Designing a Nanobody Against eIF4E

An exposed tryptophan, with a glutamate beside it, marks the site we are considering on eukaryotic translation initiation factor 4E (eIF4E), here from a viral metagenome. Nearby lie strands bearing isoleucines and lysines, and the chain's C-terminal tail.

The target sequence: MSNSNLKYNWKIWYHAEKDNWKLTGYKHIYTIQTANDFWKFYNNWDKVGGITNKHFFVMKDDITPIWEDQKNINGGCWSFKISEDQVDELWDDISIYLVCDILCPTISDEIVGISICLKKNSNCIVKIWNNNSKNNSLKLLNENILKKWGTDIIYIAHIPNIIN

Our starting nanobody, of 116 residues: EVKLVESGGGLVQPGGSLRLSCAASGSDSTFDIMGWYRQTPGKQRDLVADINIYGGTNYGDSVKGRFTISRDNTKNTVYLQMNSLKPEDTAVYYCYGYLRYEDFYWGQGTQVTVSS

Modelled complex:
Amino acid sequence: MSNSNLKYNWKIWYHAEKDNWKLTGYKHIYTIQTANDFWKFYNNWDKVGGITNKHFFVMKDDITPIWEDQKNINGGCWSFKISEDQVDELWDDISIYLVCDILCPTISDEIVGISICLKKNSNCIVKIWNNNSKNNSLKLLNENILKKWGTDIIYIAHIPNIIN
Amino acid sequence: EVKLVESGGGLVQPGGSLRLSCAASGSDSTFDIMGWYRQTPGKQRDLVADINIYGGTNYGDSVKGRFTISRDNTKNTVYLQMNSLKPEDTAVYYCYGYLRYEDFYWGQGTQVTVSS
């Protein structure tokens, strides 16, 4: 009998420490394995504090939410700047597309996660993480995401600490 | 408050040159990445060029060989030398700056018009 497992497991990480950006500063707080797990977390998003904490990350399998992870070192992020009053809708949309493996249909195997950060005097930053910064075109994002949200997006390649 | 201010835009004939500058203020940290996007009405912003704190550069395909990006880390300032300008380069050019773990920021934009 087939079960309702998603294609990948997704770990939710949290970061609120002021100055510890090494992996020890991140906490794994939840794992999504099934569609039911996804809705249990997201239906309670606002009741457990939502984005009032600083940074949440949803990462594929065992990939950690730092640039220095071997699966992230050659990648980057499409970054959305979005208002506080719209951010929950954006986050819901990209979270659904992520776990359904349709966020970037032509490069779906390169997508490794998403993240959200609430800024006090700027709006919110939502990121889509991939593992290959050569594939950085906005056109690679799902066209429905681009049509609805595509006015303030930038791709930022990761800059690992590499001596040249 | 972090601010990015562009200068150097304007009207130029095809084949001409312009130099854009963008100075950042309100940040004690040197930007990890600074660069330029451009936008024509009704379209997405497209990467023109960016440069990281170590001097590594990326260029959009349509500007390679014609545009040169550089930066002065001590002034938190980025420059774009634009040579051999074409009518297709007509756009609003937006400076951007990125701080790891913080945010990215846009300037207000400067118009570049390439027309005879």

All structures and binding outcomes here are computed, not measured. Numbering runs sequentially along each chain, without an antibody scheme.

At the outset, the binder's CDR1 and CDR2 loops meet target Ile159, while framework Tyr37 and Trp106 rest on target Ile154. CDR3 spans the strands and reaches that tryptophan and glutamate, Trp67 and Glu68. We compare each variant with the reference, the best design so far.

Problem: Does I33Q+N58G leave the predicted affinity intact?

Solution: It actually increases, and this variant becomes the reference. In CDR1, Ile33 lies against target Ile159, whereas Gln33 meets target Ile156. Position 58 in CDR2 holds no steady contact either way. A better fit at 33 or a more flexible CDR2 could be responsible.

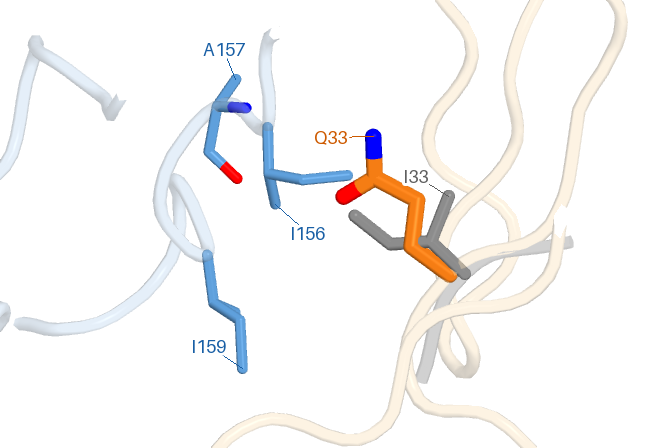
I33Q near target Ile156, Ala157 and Ile159, with the old side chain gray, the new one orange and target residues blue. Each close-up shows one of several predicted models, with close polar atoms joined by dashes; the text goes by what most predictions agree on, which may be fewer bonds.

Problem: Does Y98P+Y101F, in CDR3, favor binding or disfavor it?

Solution: The prediction strongly disfavors it, so the reference stands. Binder Tyr98 normally contacts target Trp67 and Ile156, and binder Tyr101 contacts target Trp21, but the variant cannot be placed reliably. Proline removes an aromatic ring and constrains the backbone, making it a plausible but unproven culprit.

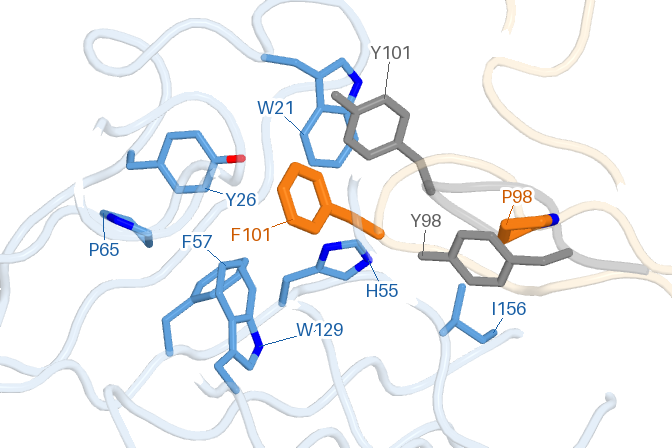
Y98P+Y101F, with target residues including Trp21, Trp129 and Ile156.

Problem: Would G56D+T57R+E102N help or hurt the interaction?

Solution: It is predicted to help, and all three mutations carry forward. Two previously unengaged CDR2 positions reach the target's tail: Asp56 leans on Ile159, and Arg57 forms a backbone-to-backbone hydrogen bond with Ile162. In CDR3, Asn102 hydrogen-bonds to target Lys119, as the backbone of Glu102 did. Binder Gln33 also gains a bond to the backbone of target Ala157, and framework Gln44 meets target Leu138. A firmer hold on the tail may explain the gain.

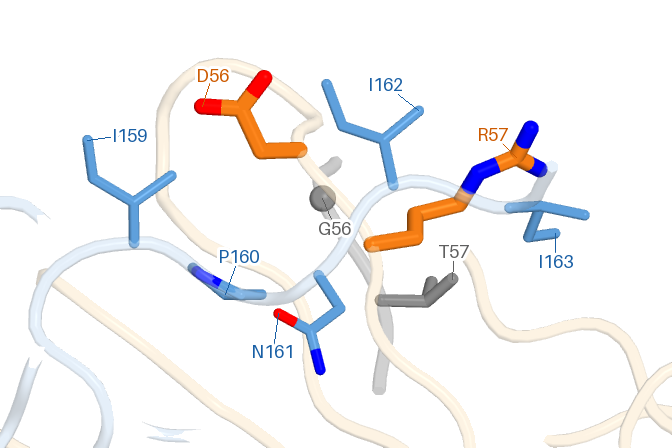
G56D+T57R beside the target stretch from Ile159 to Ile163.

Problem: Will D28T+S29G+I53K let the binder engage more strongly?

Solution: Yes, modelled binding strengthens, giving us a new reference. None of these CDR1 and CDR2 positions steadily touches the target, before or after. Binder Asp56 gains contact with target Pro160, so the benefit may come indirectly through loop shape.

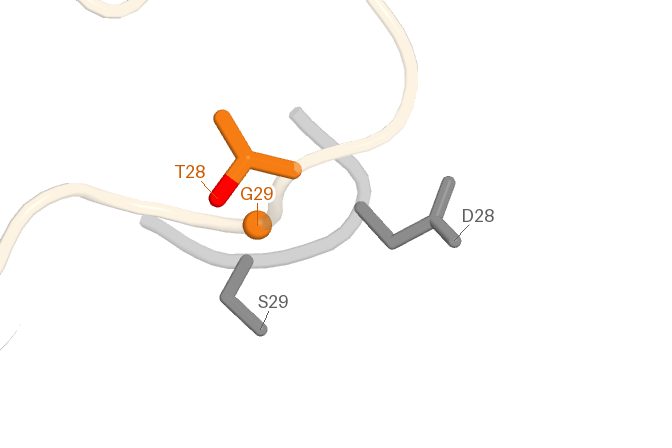
D28T+S29G, with no target residue close enough to draw.

Problem: After I51L, in CDR2, does binding go down?

Solution: Yes, predicted binding falls sharply, and we keep Ile51. That residue only grazes target Pro160, and leucine makes no steady contact. Binder Asp56 also loses Pro160. Perhaps moving the side chain's branch point disturbs the loop's support.

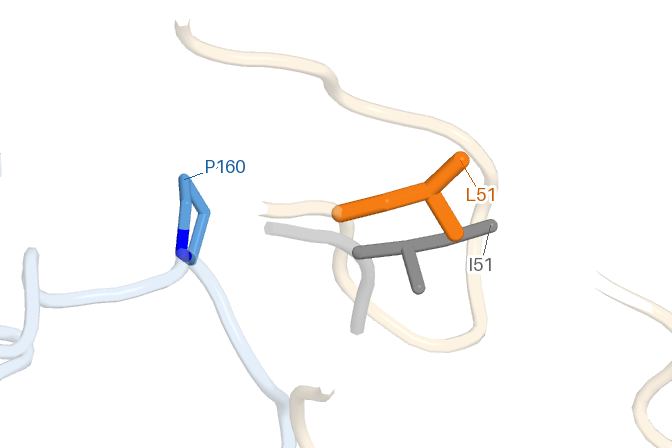
I51L near target Pro160.

Problem: Does Y96I, in CDR3, leave affinity intact?

Solution: No, computed affinity drops, so Tyr96 stays. Its ring covers target Ile154 and Ile156, while isoleucine scarcely reaches Ile154. Binder Arg100 gains a backbone bond to target Lys127, but binder Asp56 leaves the tail and Trp106 loses its hydrogen bond to target Asp152. This patch seems to need breadth as well as hydrophobicity.

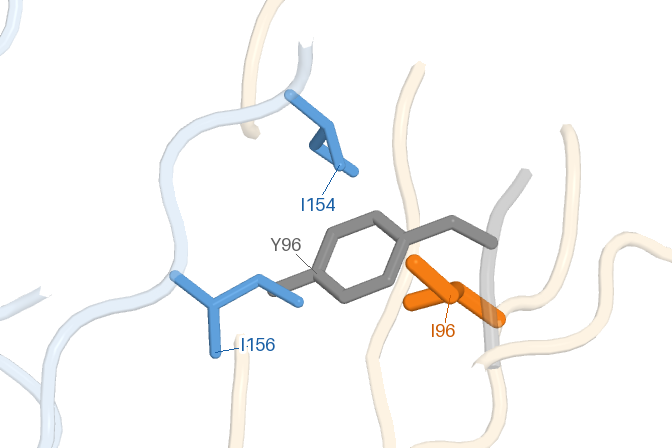
Y96I beside target Ile154 and Ile156.

Problem: Does Y98R favor binding or disfavor it?

Solution: It heavily disfavors predicted binding, and the reference holds. Binder Tyr98 hydrogen-bonds to target Lys127 and covers Ile156. Arginine instead contacts target His158 and bonds to its backbone. Despite some new packing elsewhere, binder Asp56 loses the tail and Phe104 loses its backbone bond to target Lys81. A positive charge probably suits the neighborhood of Lys127 poorly.

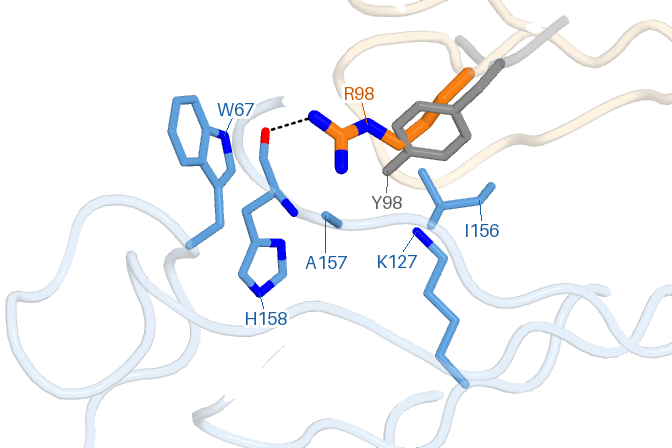
Y98R among target Trp67, Lys127, Ile156 and His158.

Problem: Would G58S+D103W help or hurt?

Solution: It hurts the modelled interaction greatly and is set aside. Binder position 58 remains at the fringe of the tail. In CDR3, Asp103 merely brushes the target, while Trp103 presses against its Lys81, Lys119, Asn123 and Ile125. However, binder Gln44, Asp50 and Phe104 lose target Leu138, Pro160 and Ile125, respectively. The bulky ring may win its contacts by displacing better ones, though serine could contribute.

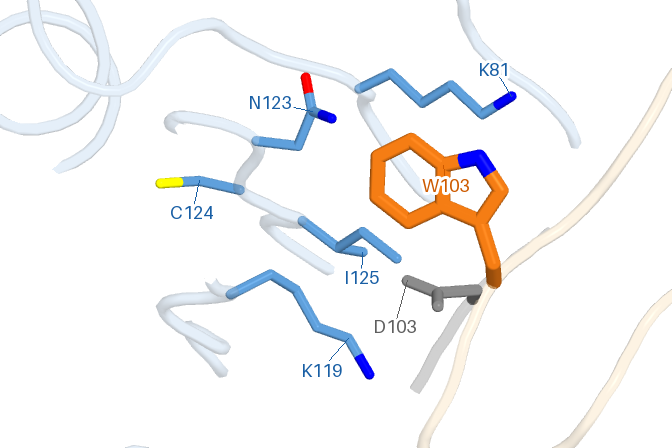
D103W among target Lys81, Lys119, Asn123 and Ile125.

Problem: Will Q33V+R57T let the binder engage more strongly?

Solution: No, predicted engagement is much weaker, and neither mutation is kept. Val33 still touches target Pro160, but its nonpolar side chain cannot reproduce glutamine's hydrogen bond to target Ala157. Thr57 loses the backbone bond to target Ile162, and binder Asp50 and Asp56 also release the tail, which probably adds to the cost.

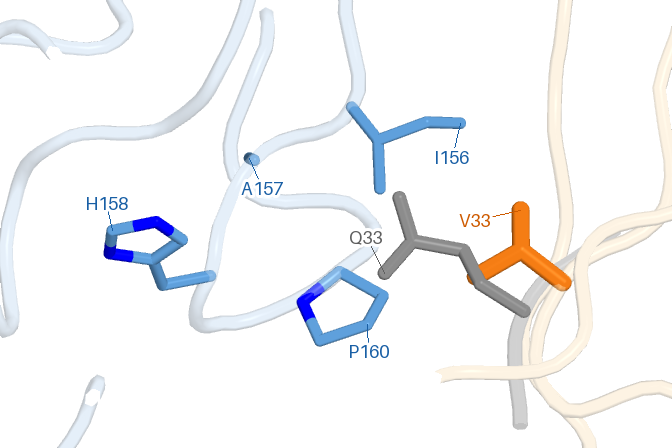
Q33V near target Ile156, Ala157, His158 and Pro160.

Problem: After D50M+R100Y+N102W, does binding go down?

Solution: Yes, computed binding declines, leaving the reference unchanged. In CDR2, Met50 retains target Pro160 and adds Ala157 and Ile163. Binder Trp102, replacing a barely engaged asparagine, reaches target His55, and new backbone bonds form along the tail. Yet Tyr100 gives up arginine's packing on target Trp67 and salt bridge with Glu68, and binder Asp56 loses target Ile159. These losses apparently outweigh the additions.

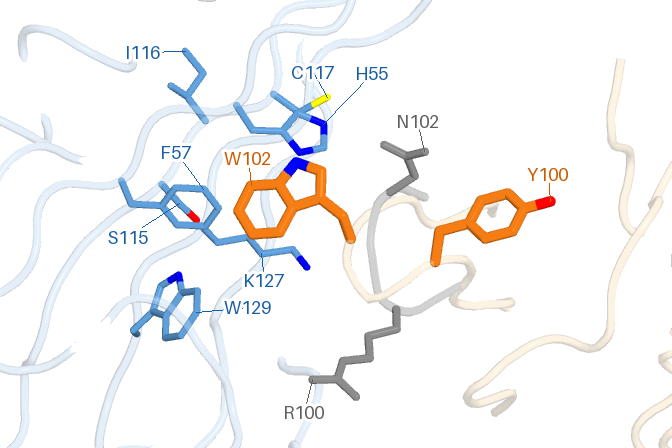
R100Y+N102W, with target residues including His55, Phe57 and Trp129.

Problem: Does N52T, in CDR2, leave affinity intact?

Solution: No, predicted affinity drops steeply, so Asn52 remains. Both side chains rest on target Pro160, and the only loss is between binder Asp56 and target Ile159. The contacts do not explain so large an effect.

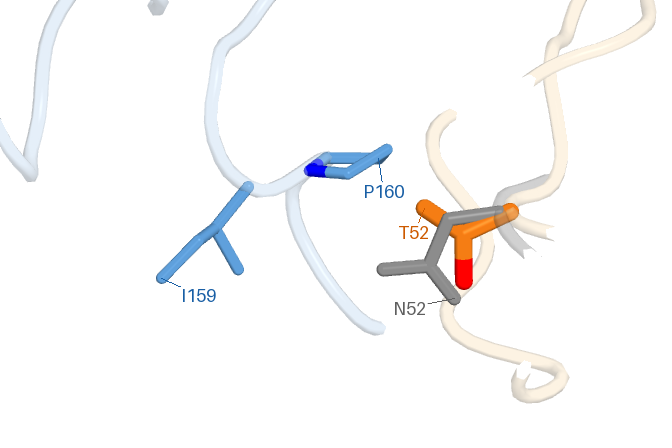
N52T beside target Ile159 and Pro160.

Problem: Does D56Y+R57G+R100E favor binding or disfavor it?

Solution: It strongly disfavors modelled binding, and we retain the reference. The binder shifts on the target. Tyr56 keeps target Pro160 but loses Ile159, Gly57 bonds to target Asn161 instead of Ile162, and binder Gln33 loses its bond to target Ala157. Glu100 abandons target Trp67 and Glu68, possibly through repulsion between the glutamates, although we cannot separate the three mutations.

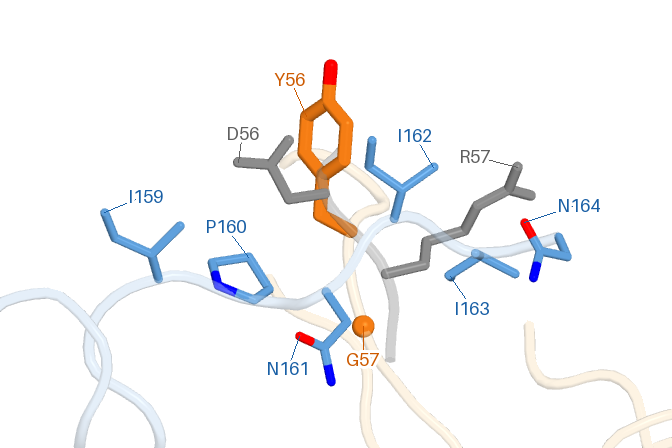
D56Y+R57G along the target stretch from Ile159 to Asn164.

Problem: Would R100M help or hurt?

Solution: It helps predicted binding and enters the reference. Met100 keeps the contact with target Trp67 while surrendering the salt bridge to Glu68, and binder Tyr101 gains a hydrogen bond to Trp67. Methionine's flexible, sulfur-containing chain suits aromatic faces. We can infer that covering the tryptophan, which neither Tyr100 nor Glu100 does, matters more than pairing charges.

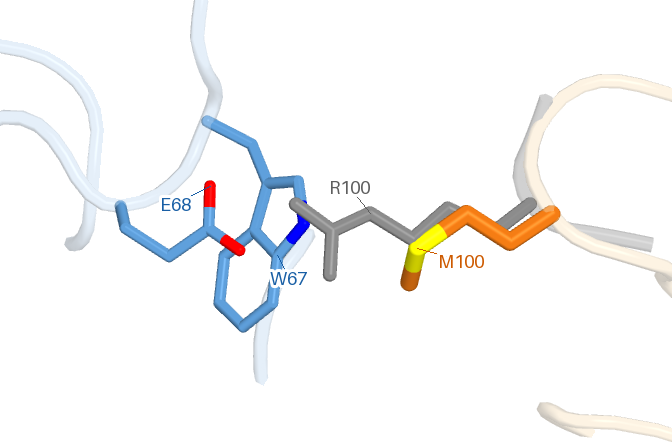
R100M beside target Trp67 and Glu68.

Problem: Will N52K+F104Q let the binder engage more strongly?

Solution: No, expected binding is far weaker, and the reference stays. Binder Asn52 normally meets target Pro160, while Phe104 in CDR3 nestles among target Ser79, Lys81, Ile125 and Ile154. The variant has no dependable bound arrangement. Replacing that ring with a polar amide is plausibly costly, but position 52 is also sensitive by itself.

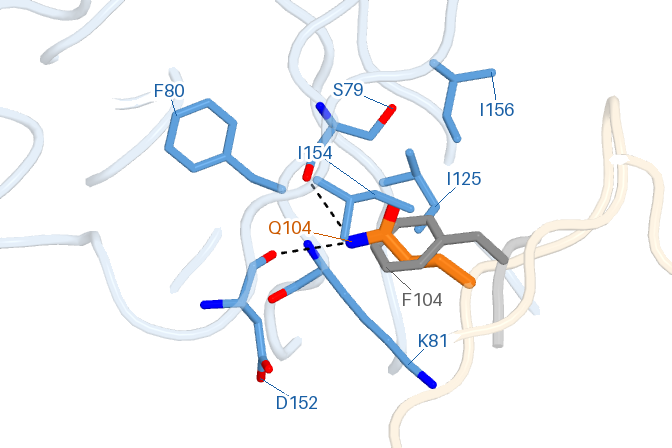
F104Q among target Ser79, Lys81, Ile125 and Ile154.

Problem: After G58N+M100Y+N102I, does binding go down?

Solution: Yes, predicted binding falls greatly, and the variant is dropped. In the reference, Gly58 skims the tail, Met100 covers target Trp67, and the backbone of Asn102 bonds to target Lys119. The variant's placement is too uncertain to tell us which change matters.

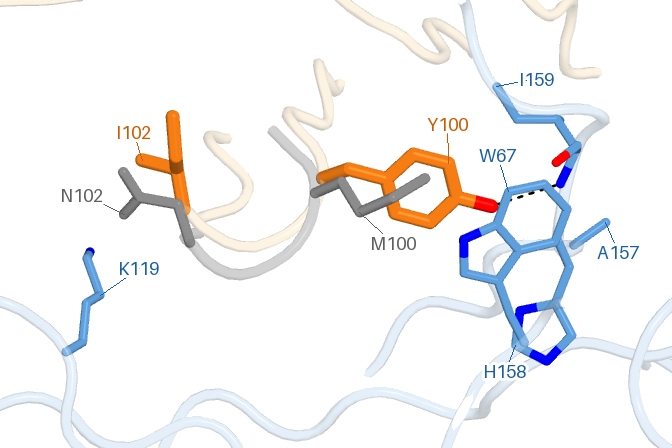
M100Y+N102I, with target residues including Trp67, Lys119 and His158.

The best design overall carries D28T+S29G+I33Q+I53K+G56D+T57R+N58G+R100M+E102N. It is predicted to bind far better than the start, with a confidently modelled interface.

Its sequence: EVKLVESGGGLVQPGGSLRLSCAASGSTGTFDQMGWYRQTPGKQRDLVADINKYGDRGYGDSVKGRFTISRDNTKNTVYLQMNSLKPEDTAVYYCYGYLMYNDFYWGQGTQVTVSS

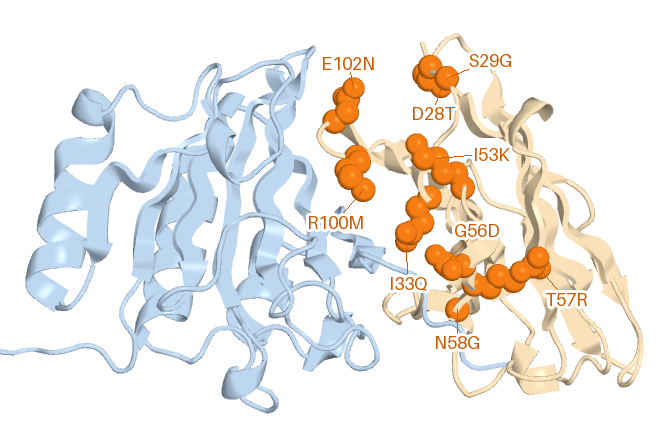
The whole final complex, with the target pale blue, the binder pale orange and side chains that differ from the start as orange spheres.

What, then, does this target want? The predictions favor aromatic side chains at binder positions 37, 96, 98, 104 and 106, over the strand surface around target Ile154 and Ile156. Polar partners accompany them: binder Tyr98, Asp103 and Trp106 pair with target Lys127, Lys81 and Asp152, respectively. The target's Trp67 is well served by methionine at 100, and its Trp21 by tyrosine at 101.

Toward the tail, the predictions favor binder Gln33 bonding to the backbone of target Ala157, with compact polar residues at 50, 52 and 56 around target Pro160. They discourage even the modest CDR2 mutations I51L and N52T, along with replacing the central aromatics or adding bulk at the expense of existing contacts.